The target is Surface-adhesin protein E-like domain-containing protein, from Betaproteobacteria.

Target sequence: MKKLCATLFALAATMAHAEWVKIDVKSSDQIERFIDPNRIRQSGPMNTMRRVWELSNLPTRMPNTARSIKSYIEYDCKDRRIRTIEEAFFSQHFAQGEPLAAMNQATKLGDWRDMGKGGADEMIFDRVCPSG

Starting minibinder sequence: SKEEAARRLWNALRDLLLDLIKNRKKFDKEKLEKFMDKLFALYQKMVKEPDKAEETLKDMKDAFKEFKKESGSILDKAMDKFLKAMKEFIKENK

Co-folded model of the target and the binder:
């Protein structure tokens, strides 16, 4: 009885630790994209925007051995635009390993940009924004 | 402003690096990695040594010309956007 309960708690704690849900993109670029669906926040006047934590696992290294990007992205559900609030580059997949300070010193708030059609941004938009 | 130009320069580099990764199967892996490393090194030189910015811009154009032998026209828009961001950075730091 006690051992079964302890095992179930350990498994639940392990599963709660993994917060990344993969976005199944029909792209051949092999960049794996994930969101944290437990940390989506409504923002802006009349709650027309969504802030989402995203993760990108890179299929090959960038400069300074970057292998993943953890990004806080804001979606304008009304005007169908996105912007990066902040991001950080990491030496391993899933934002593991060393944060790469040389790549993380750029200013955080990016300009609003249009989404590409048929890509992960549009799929995330459709998932986090209300039908409209 | 100087801050906006620096931010746009970084964003243009970041976008170009991601476009390179998205198209990586079209390029030789060693040539691609050397090109990305050179882009980042020239970006760092632009930011750290703005008094040499015209030399760095020329070096970047030369690096683009060389890699276009591998890429063709696939990245022309991203490359042009990055060169424009470099020119704006130079203008704001004069």
């Amino acid at each position: 009885m006690k051992k079964l309960c302890a095992t179930l708690f350990a498994l639940a704690a392990t599963m709660a630790h993994a917060e990344w849900v993969k976005i199944d993109v029909k792209s051949s670029d092999q960049i794996e994209r994930f969101i944290d669906p437990n940390r989506i926040r409504q923002s802006g006047p009349m709650n027309t925007m969504r802030r989402v934590w995203e993760l990108s696992n890179l299929p090959t290294r960038m400069p300074n051995t970057a292998r993943s990007i953890k990004s806080y992205i804001e979606y304008d559900c009304k005007d169908r635009r996105i912007r990066t609030i902040e991001e950080a580059f990491f030496s391993q997949h899933f934002a593991q390993g060393e944060p790469l300070a040389a790549m993380n010193q750029a200013t955080k708030l990016g300009d609003w940009r249009d989404m590409g059609k048929g890509g992960a941004d549009e799929m995330i938009f459709d998932r986090v924004c209300p039908s409209g | 402003s100087k801050e906006e130009a620096a931010r746009r320069l970084w964003n243009a580099l970041r976008d170009l690096l991601l476009d390179l990764i998205k198209n990586r199967k079209k390029f030789d892996k060693e040539k691609l990695e050397k090109f990305m490393d050179k882009l980042f090194a020239l970006y760092q030189k632009m930011v750290k040594e703005p008094d040499k910015a015209e030399e760095t811009l020329k070096d970047m154009k030369d690096a683009f010309k060389e890699f276009k032998k591998e890429s063709g026209s696939i990245l022309d828009k991203a490359m042009d956007k990055f060169l424009k961001a470099m020119k704006e950075f130079i203008k704001e730091n004069k």

All structures and outcomes here are computed by a model, and none has been measured in an experiment.

Trial 1: what does R8Q + I21L + R24Y + M36I do to the binder?

Result: it is much less likely to bind, by the model. Originally, binder R8 forms a salt bridge with target D111, R24 hydrogen-bonds to target Q30, and I21 and M36 rest against the target's P59–P63 loop. The variant has no reliable placement, so no single swap can be blamed.

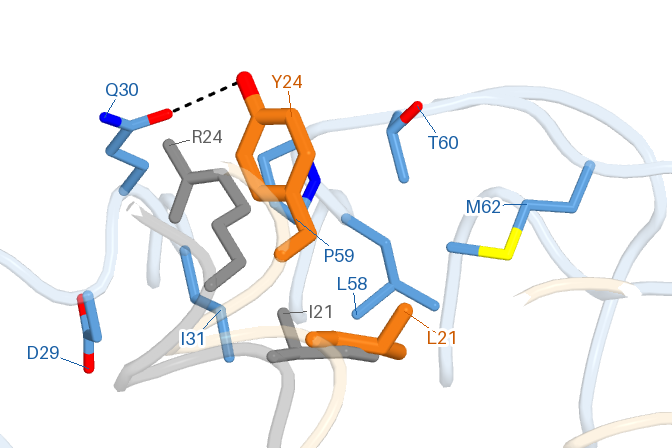
I21L and R24Y near target Q30, P59, T60 and M62, with old side chains gray, new ones orange and target residues blue. Each close-up shows one of several predicted models, with close polar atoms joined by dashes; a bond that most other predictions lack is treated as absent in the text.

Trial 2: how does L17Y + L18F fare?

Result: the pair is computed to be strongly unfavorable. Both leucines, in the binder's first helix, touch target M62, and L17 also meets target P63. With aromatic rings in their place, the model cannot settle on a complex. The extra bulk may not fit these surroundings.

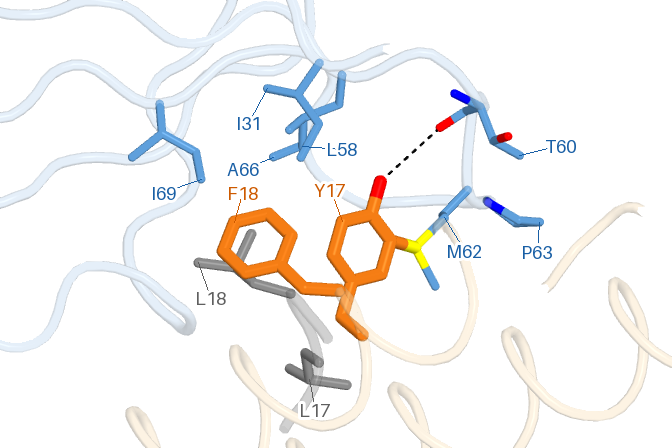
L17Y and L18F near target I31, M62 and P63.

Trial 3: what about L13I + L17Y?

Result: this is expected to hurt badly. Binder L13 has no stable contact to lose, while L17 lies against target M62 and P63. Again the docking is uncertain. The tyrosine is common to this trial and the previous one, though it has not been tested alone.

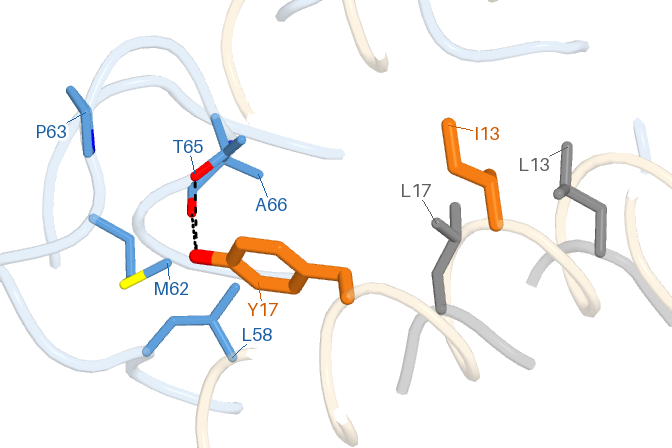
L13I and L17Y near target L58, M62 and P63.

Trial 4: what happens with N11Q + L18E + K22D + R24I?

Result: binding becomes far less likely, by the model, and no dependable complex emerges. Binder N11 only grazes target G110, and R24 hydrogen-bonds to target Q30. The new acids replace L18, beside the target's greasy M62, and K22, beside its acidic D29 and its I31. Burying a charge or pairing like charges could be costly.

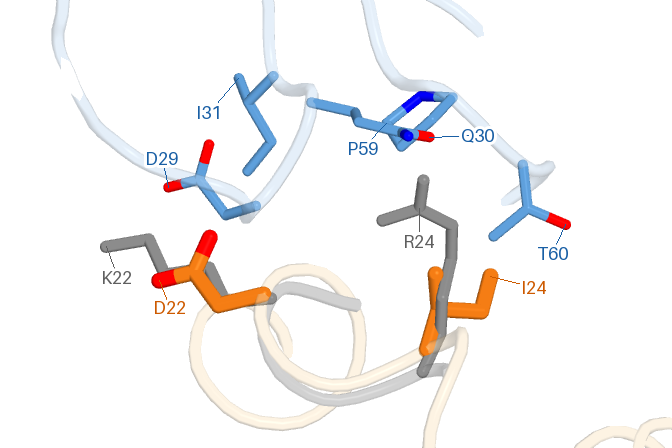
K22D and R24I laid onto the earlier design's pose, near target D29, Q30 and I31.

Trial 5: how does the second helix take M36L + F40G?

Result: the swaps are computed to be very unfavorable. Binder M36 and F40 both cover target P63, and F40 also reaches target N64 and M103. Shortening one and removing the other may leave this patch underfilled, although the variant's position is too uncertain to tell.

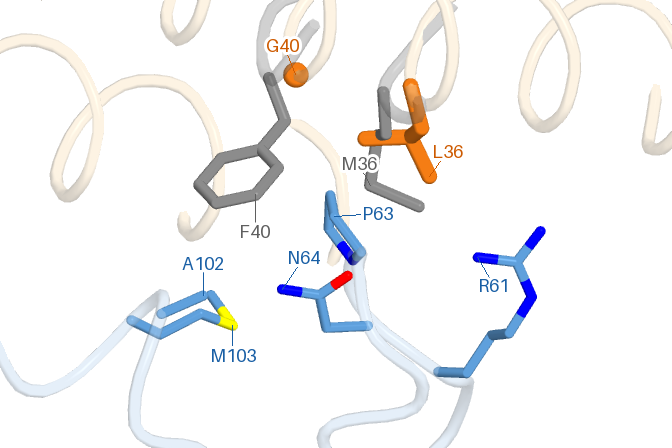
M36L and F40G laid onto the earlier design's pose, near target P63, N64 and M103.

Trial 6: what comes of W10V + R14N?

Result: expect it to hurt a great deal. Binder W10 spreads across target F89, M103 and A106, and R14 forms a salt bridge with target E87. Valine lacks the ring's surface and asparagine lacks the charge, which may be why the model finds no convincing fit.

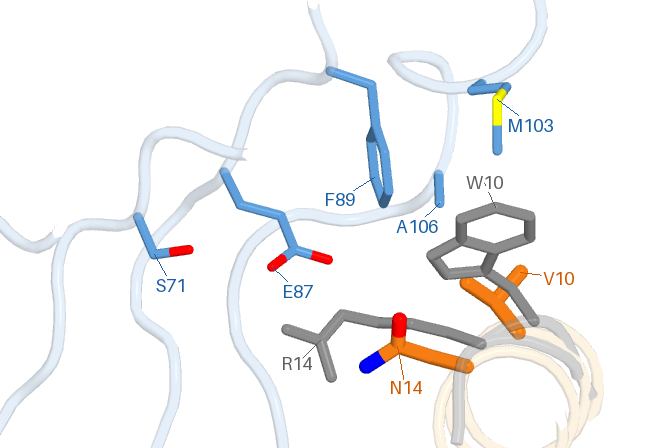
W10V and R14N laid onto the earlier design's pose, near target E87, F89 and A106.

Trial 7: and L17Y + M36L?

Result: this variant is much less likely to bind, by the model. The original binder residues meet target P63 from different helices, and changing both leaves no trustworthy pose. The starting design is still the running best.

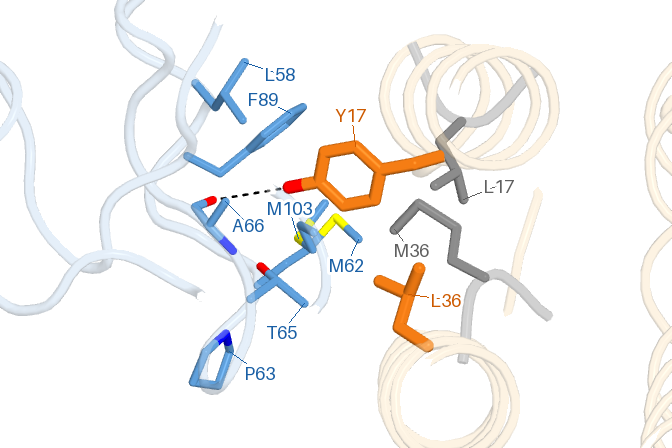
L17Y and M36L near target M62 and P63.

Trial 8: what is the effect of R8K + K22E?

Result: it is computed to be about neutral, and is not kept. Binder position 8 loses its salt bridge with target D111, and position 22 goes from resting on target D29 and I31 to brushing Q30 and I31. Meanwhile binder K25 pairs with target D29, and binder E33 hydrogen-bonds to target T60. These gains may offset the losses.

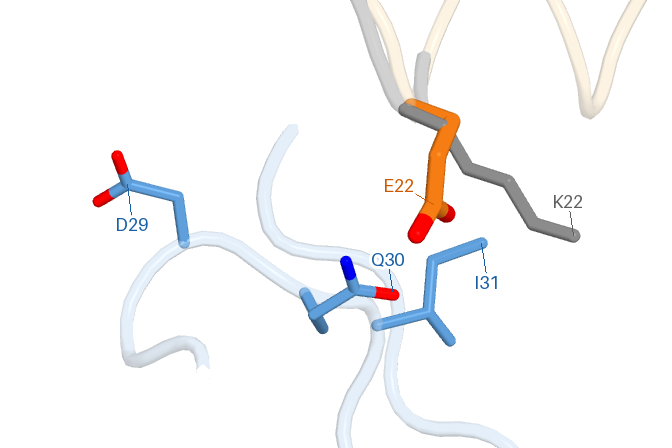
K22E near target D29, Q30 and I31.

Trial 9: where does R24I + L39I lead?

Result: the pair is expected to help, and becomes the running best. Binder I24 gives up arginine's hydrogen bond but nestles against target Q30, P59 and T60, a surface that plausibly suits a compact nonpolar group. Binder E33 gains a hydrogen bond to target T60. Position 39 has no lasting contact before or after, though it could act through the fold. R24I also appeared in trial 4, where its companions may have caused the trouble.

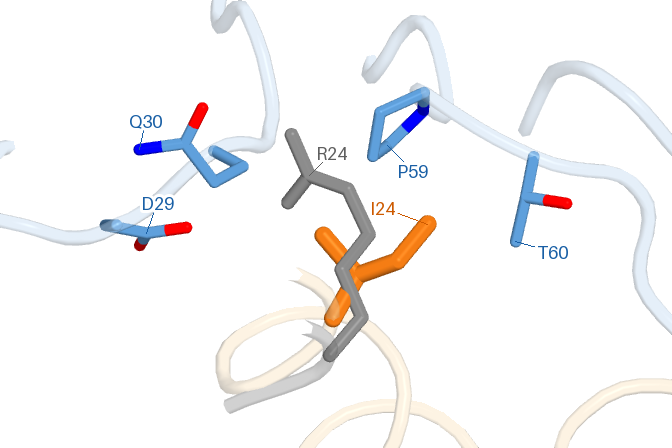
R24I near target Q30, P59 and T60.

Trial 10: what does L17Y + L18F + I21L + F40G do?

Result: it is computed to be favorable, and all four swaps join the running best. The binder shifts on the target. Where its leucine met only target M62 and P63, Y17 also reaches L58, T60 and R61, and hydrogen-bonds to the T60 backbone. Binder F18 keeps target M62 and trades I69 for I31, while L21 keeps target I31 and P59 and trades T60 and M62 for D29. Binder G40 scarcely meets target P63, but L13 now covers it, and W10 picks up target M62 and N64.

The same aromatic pair did badly in trial 2. Perhaps removing F40 and reshaping position 21 makes room for it, though the swaps from trial 9 are now present too.

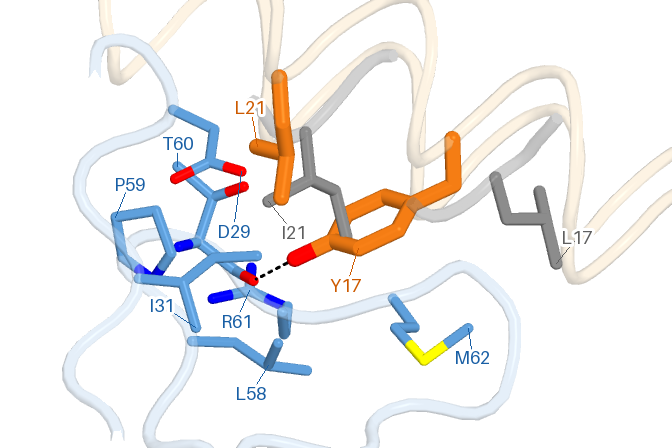
I21L and L17Y near target D29, I31 and L58 through M62.

Trial 11: how about F18M + L21I + E33K + D37A?

Result: these are expected to hurt severely, and the model cannot place the binder with confidence. Binder F18 and L21 share target I31, while E33 and D37 both form salt bridges with target R61. Removing those acids and putting a lysine near the arginine is a plausible cause, alongside the altered packing.

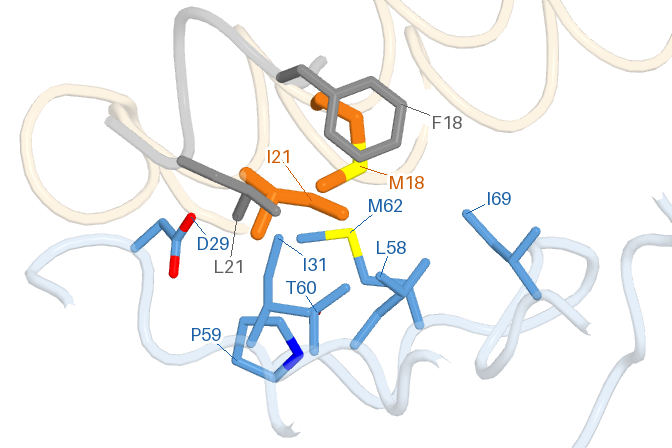
L21I and F18M near target D29, I31, P59 and M62.

Trial 12: what follows from R7Y + Y17G?

Result: the design is far less likely to bind, by the model. Binder position 7 loses its touch on target T107. G17 only skims target M62 and P63, without the tyrosine's broad contact or hydrogen bond, and binder F18 and L21 slip off target I31. The missing ring is probably the larger loss.

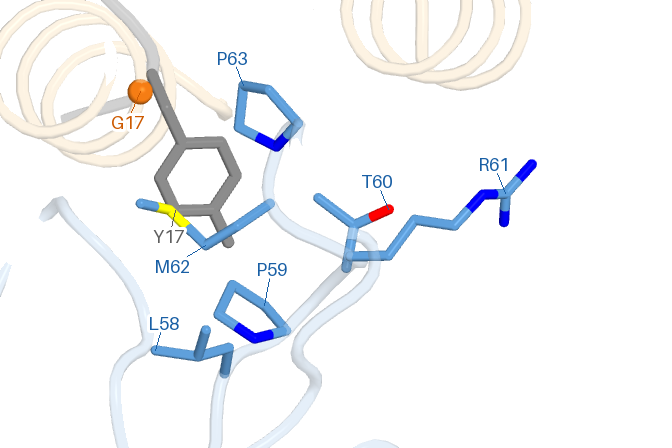
Y17G near target L58 through P63.

Trial 13: how does N11I + L21N compare?

Result: it is computed to be unfavorable. Binder position 11 loses only a faint contact with target T107. N21 stays against target D29 and I31 but no longer reaches P59, and a polar amide is probably a poorer partner than leucine for the isoleucine and proline there.

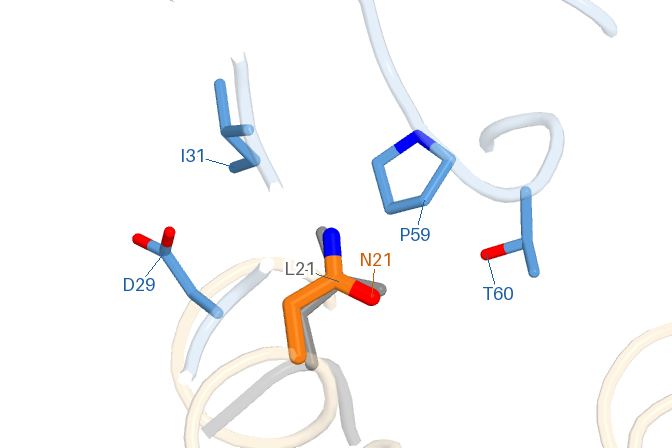
L21N near target D29, I31 and P59.

Trial 14: what does R14F + F18M bring?

Result: it is expected to hurt considerably. Binder F14 finds target M62 but forfeits the salt bridge with target E87. Binder M18 keeps target I31 and lets go of M62, and Y17 stops packing against target T60. The new hydrophobic contact apparently cannot repay these losses.

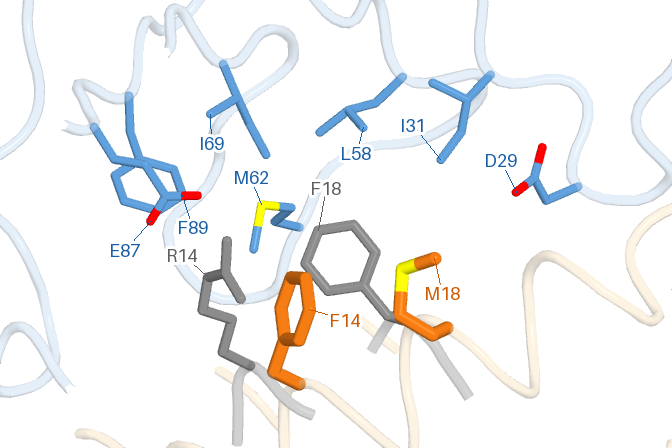
R14F and F18M near target I31, M62 and E87.

Trial 15: what happens with E33D + M36L?

Result: by the model, binding is less likely. Binder D33 hydrogen-bonds to target T60 but lacks glutamate's salt bridge with R61, and binder position 36 moves from target P63 to T60. Both new side chains are shorter, so reach may be the problem.

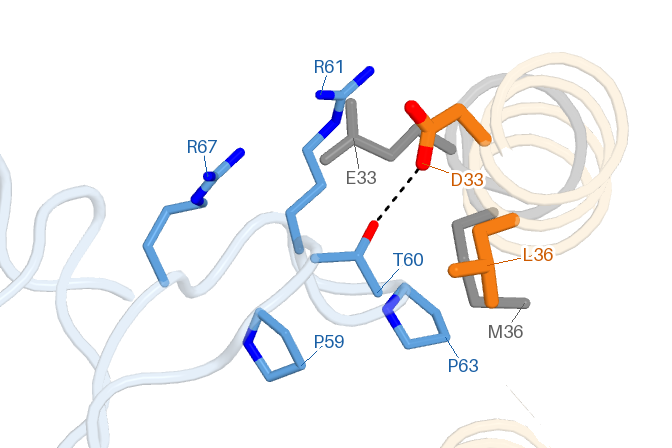
E33D and M36L near target T60, R61 and P63.

Trial 16: what about Y17L + L21I?

Result: the pair is computed to be highly unfavorable, with no clear docking. It removes binder Y17's grip on the target's L58–P63 stretch and alters the side chain facing target D29, I31 and P59. Both residues served in the starting design, so their value seems to depend on their neighbors.

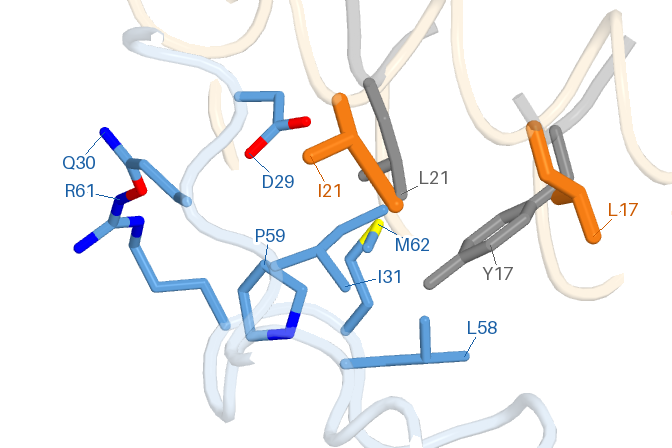
L21I and Y17L near target I31, P59, R61 and M62.

Trial 17: how does R7K + L13Q + L21A + G40R turn out?

Result: the set is expected to hurt greatly. The binder shifts, with new hydrogen bonds from its Q13 to the backbone of target N64 and from its R40 to the backbone of target R61 and M62. But binder A21 retains only target I31, K7 loosens from target T107, and D37 loses its salt bridge with target R61. Extra hydrogen bonds need not make up for a disturbed fit.

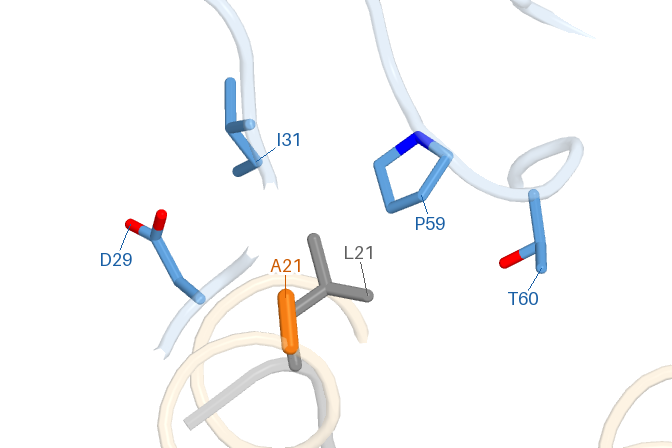
L21A near target D29, I31 and P59.

Trial 18: what does A6V + L32I do?

Result: the design is more likely to bind, by the model, and becomes the running best. Binder position 6 makes no regular contact either way, and position 32 leans on target T60 as before. The contacts do not explain the gain.

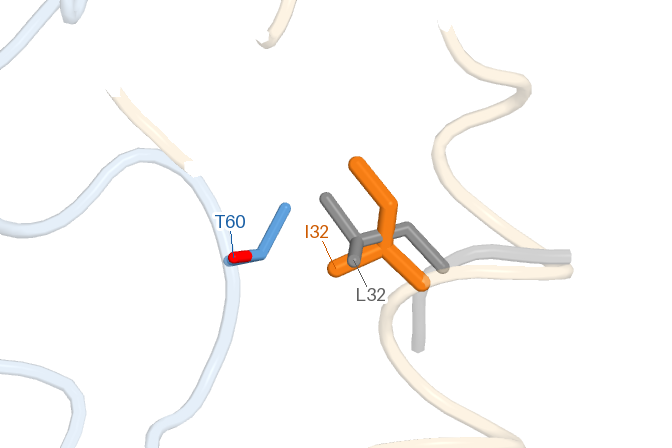
L32I beside target T60.

Trial 19: and K25E + K94Q?

Result: predicted binding is essentially unchanged, so the swaps are not kept. Binder position 25 goes from grazing target Q30 to grazing S28 and Q30, and position 94, at the binder's tail, makes no persistent contact. Both seem peripheral.

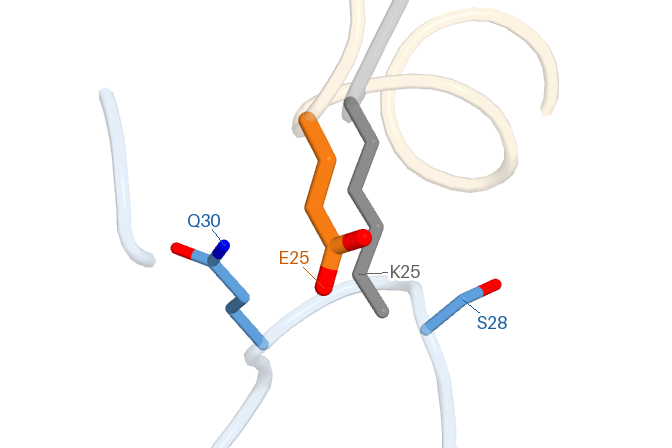
K25E near target S28 and Q30.

The overall best is the design from trial 18, carrying A6V + L17Y + L18F + I21L + R24I + L32I + L39I + F40G. It has a confidently modelled interface and is far more likely to bind than the start, by the model.

Final sequence: SKEEAVRRLWNALRDLYFDLLKNIKKFDKEKIEKFMDKIGALYQKMVKEPDKAEETLKDMKDAFKEFKKESGSILDKAMDKFLKAMKEFIKENK

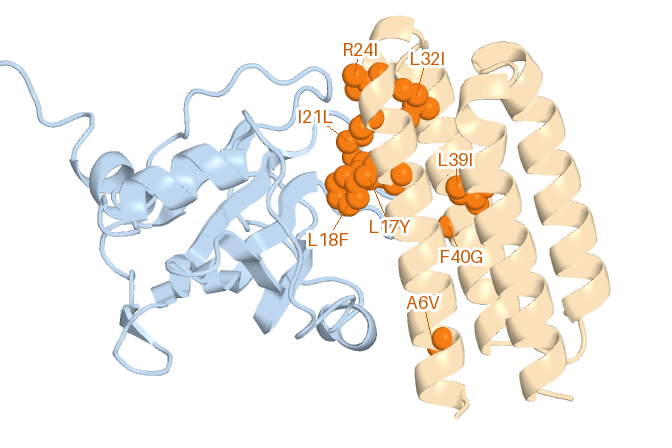
The final complex, with the target pale blue, the binder pale orange and side chains that differ from the start as orange spheres.

What does this target want from a binder? The predictions favor close coverage of its L58–P63 stretch, centered on a tyrosine at binder position 17 that both packs and hydrogen-bonds to target T60. That tyrosine succeeds only in company, here with F18 against target I31 and M62, L21 against target D29, I31 and P59, and glycine at 40. Nonpolar side chains fill out the site: binder W10 on target M62 and F89, I24 on target P59, and L13, M36 and I39 on target P63.

Around this core, the predictions favor complementary charges with enough reach: binder R14 for target E87, and binder E33 and D37 for target R61. They weigh against shrinking W10 or Y17, making position 21 small or polar, replacing M36 with a branched side chain, and giving up those salt bridges. Since every swap was tested alongside others, these preferences are best read as applying to combinations.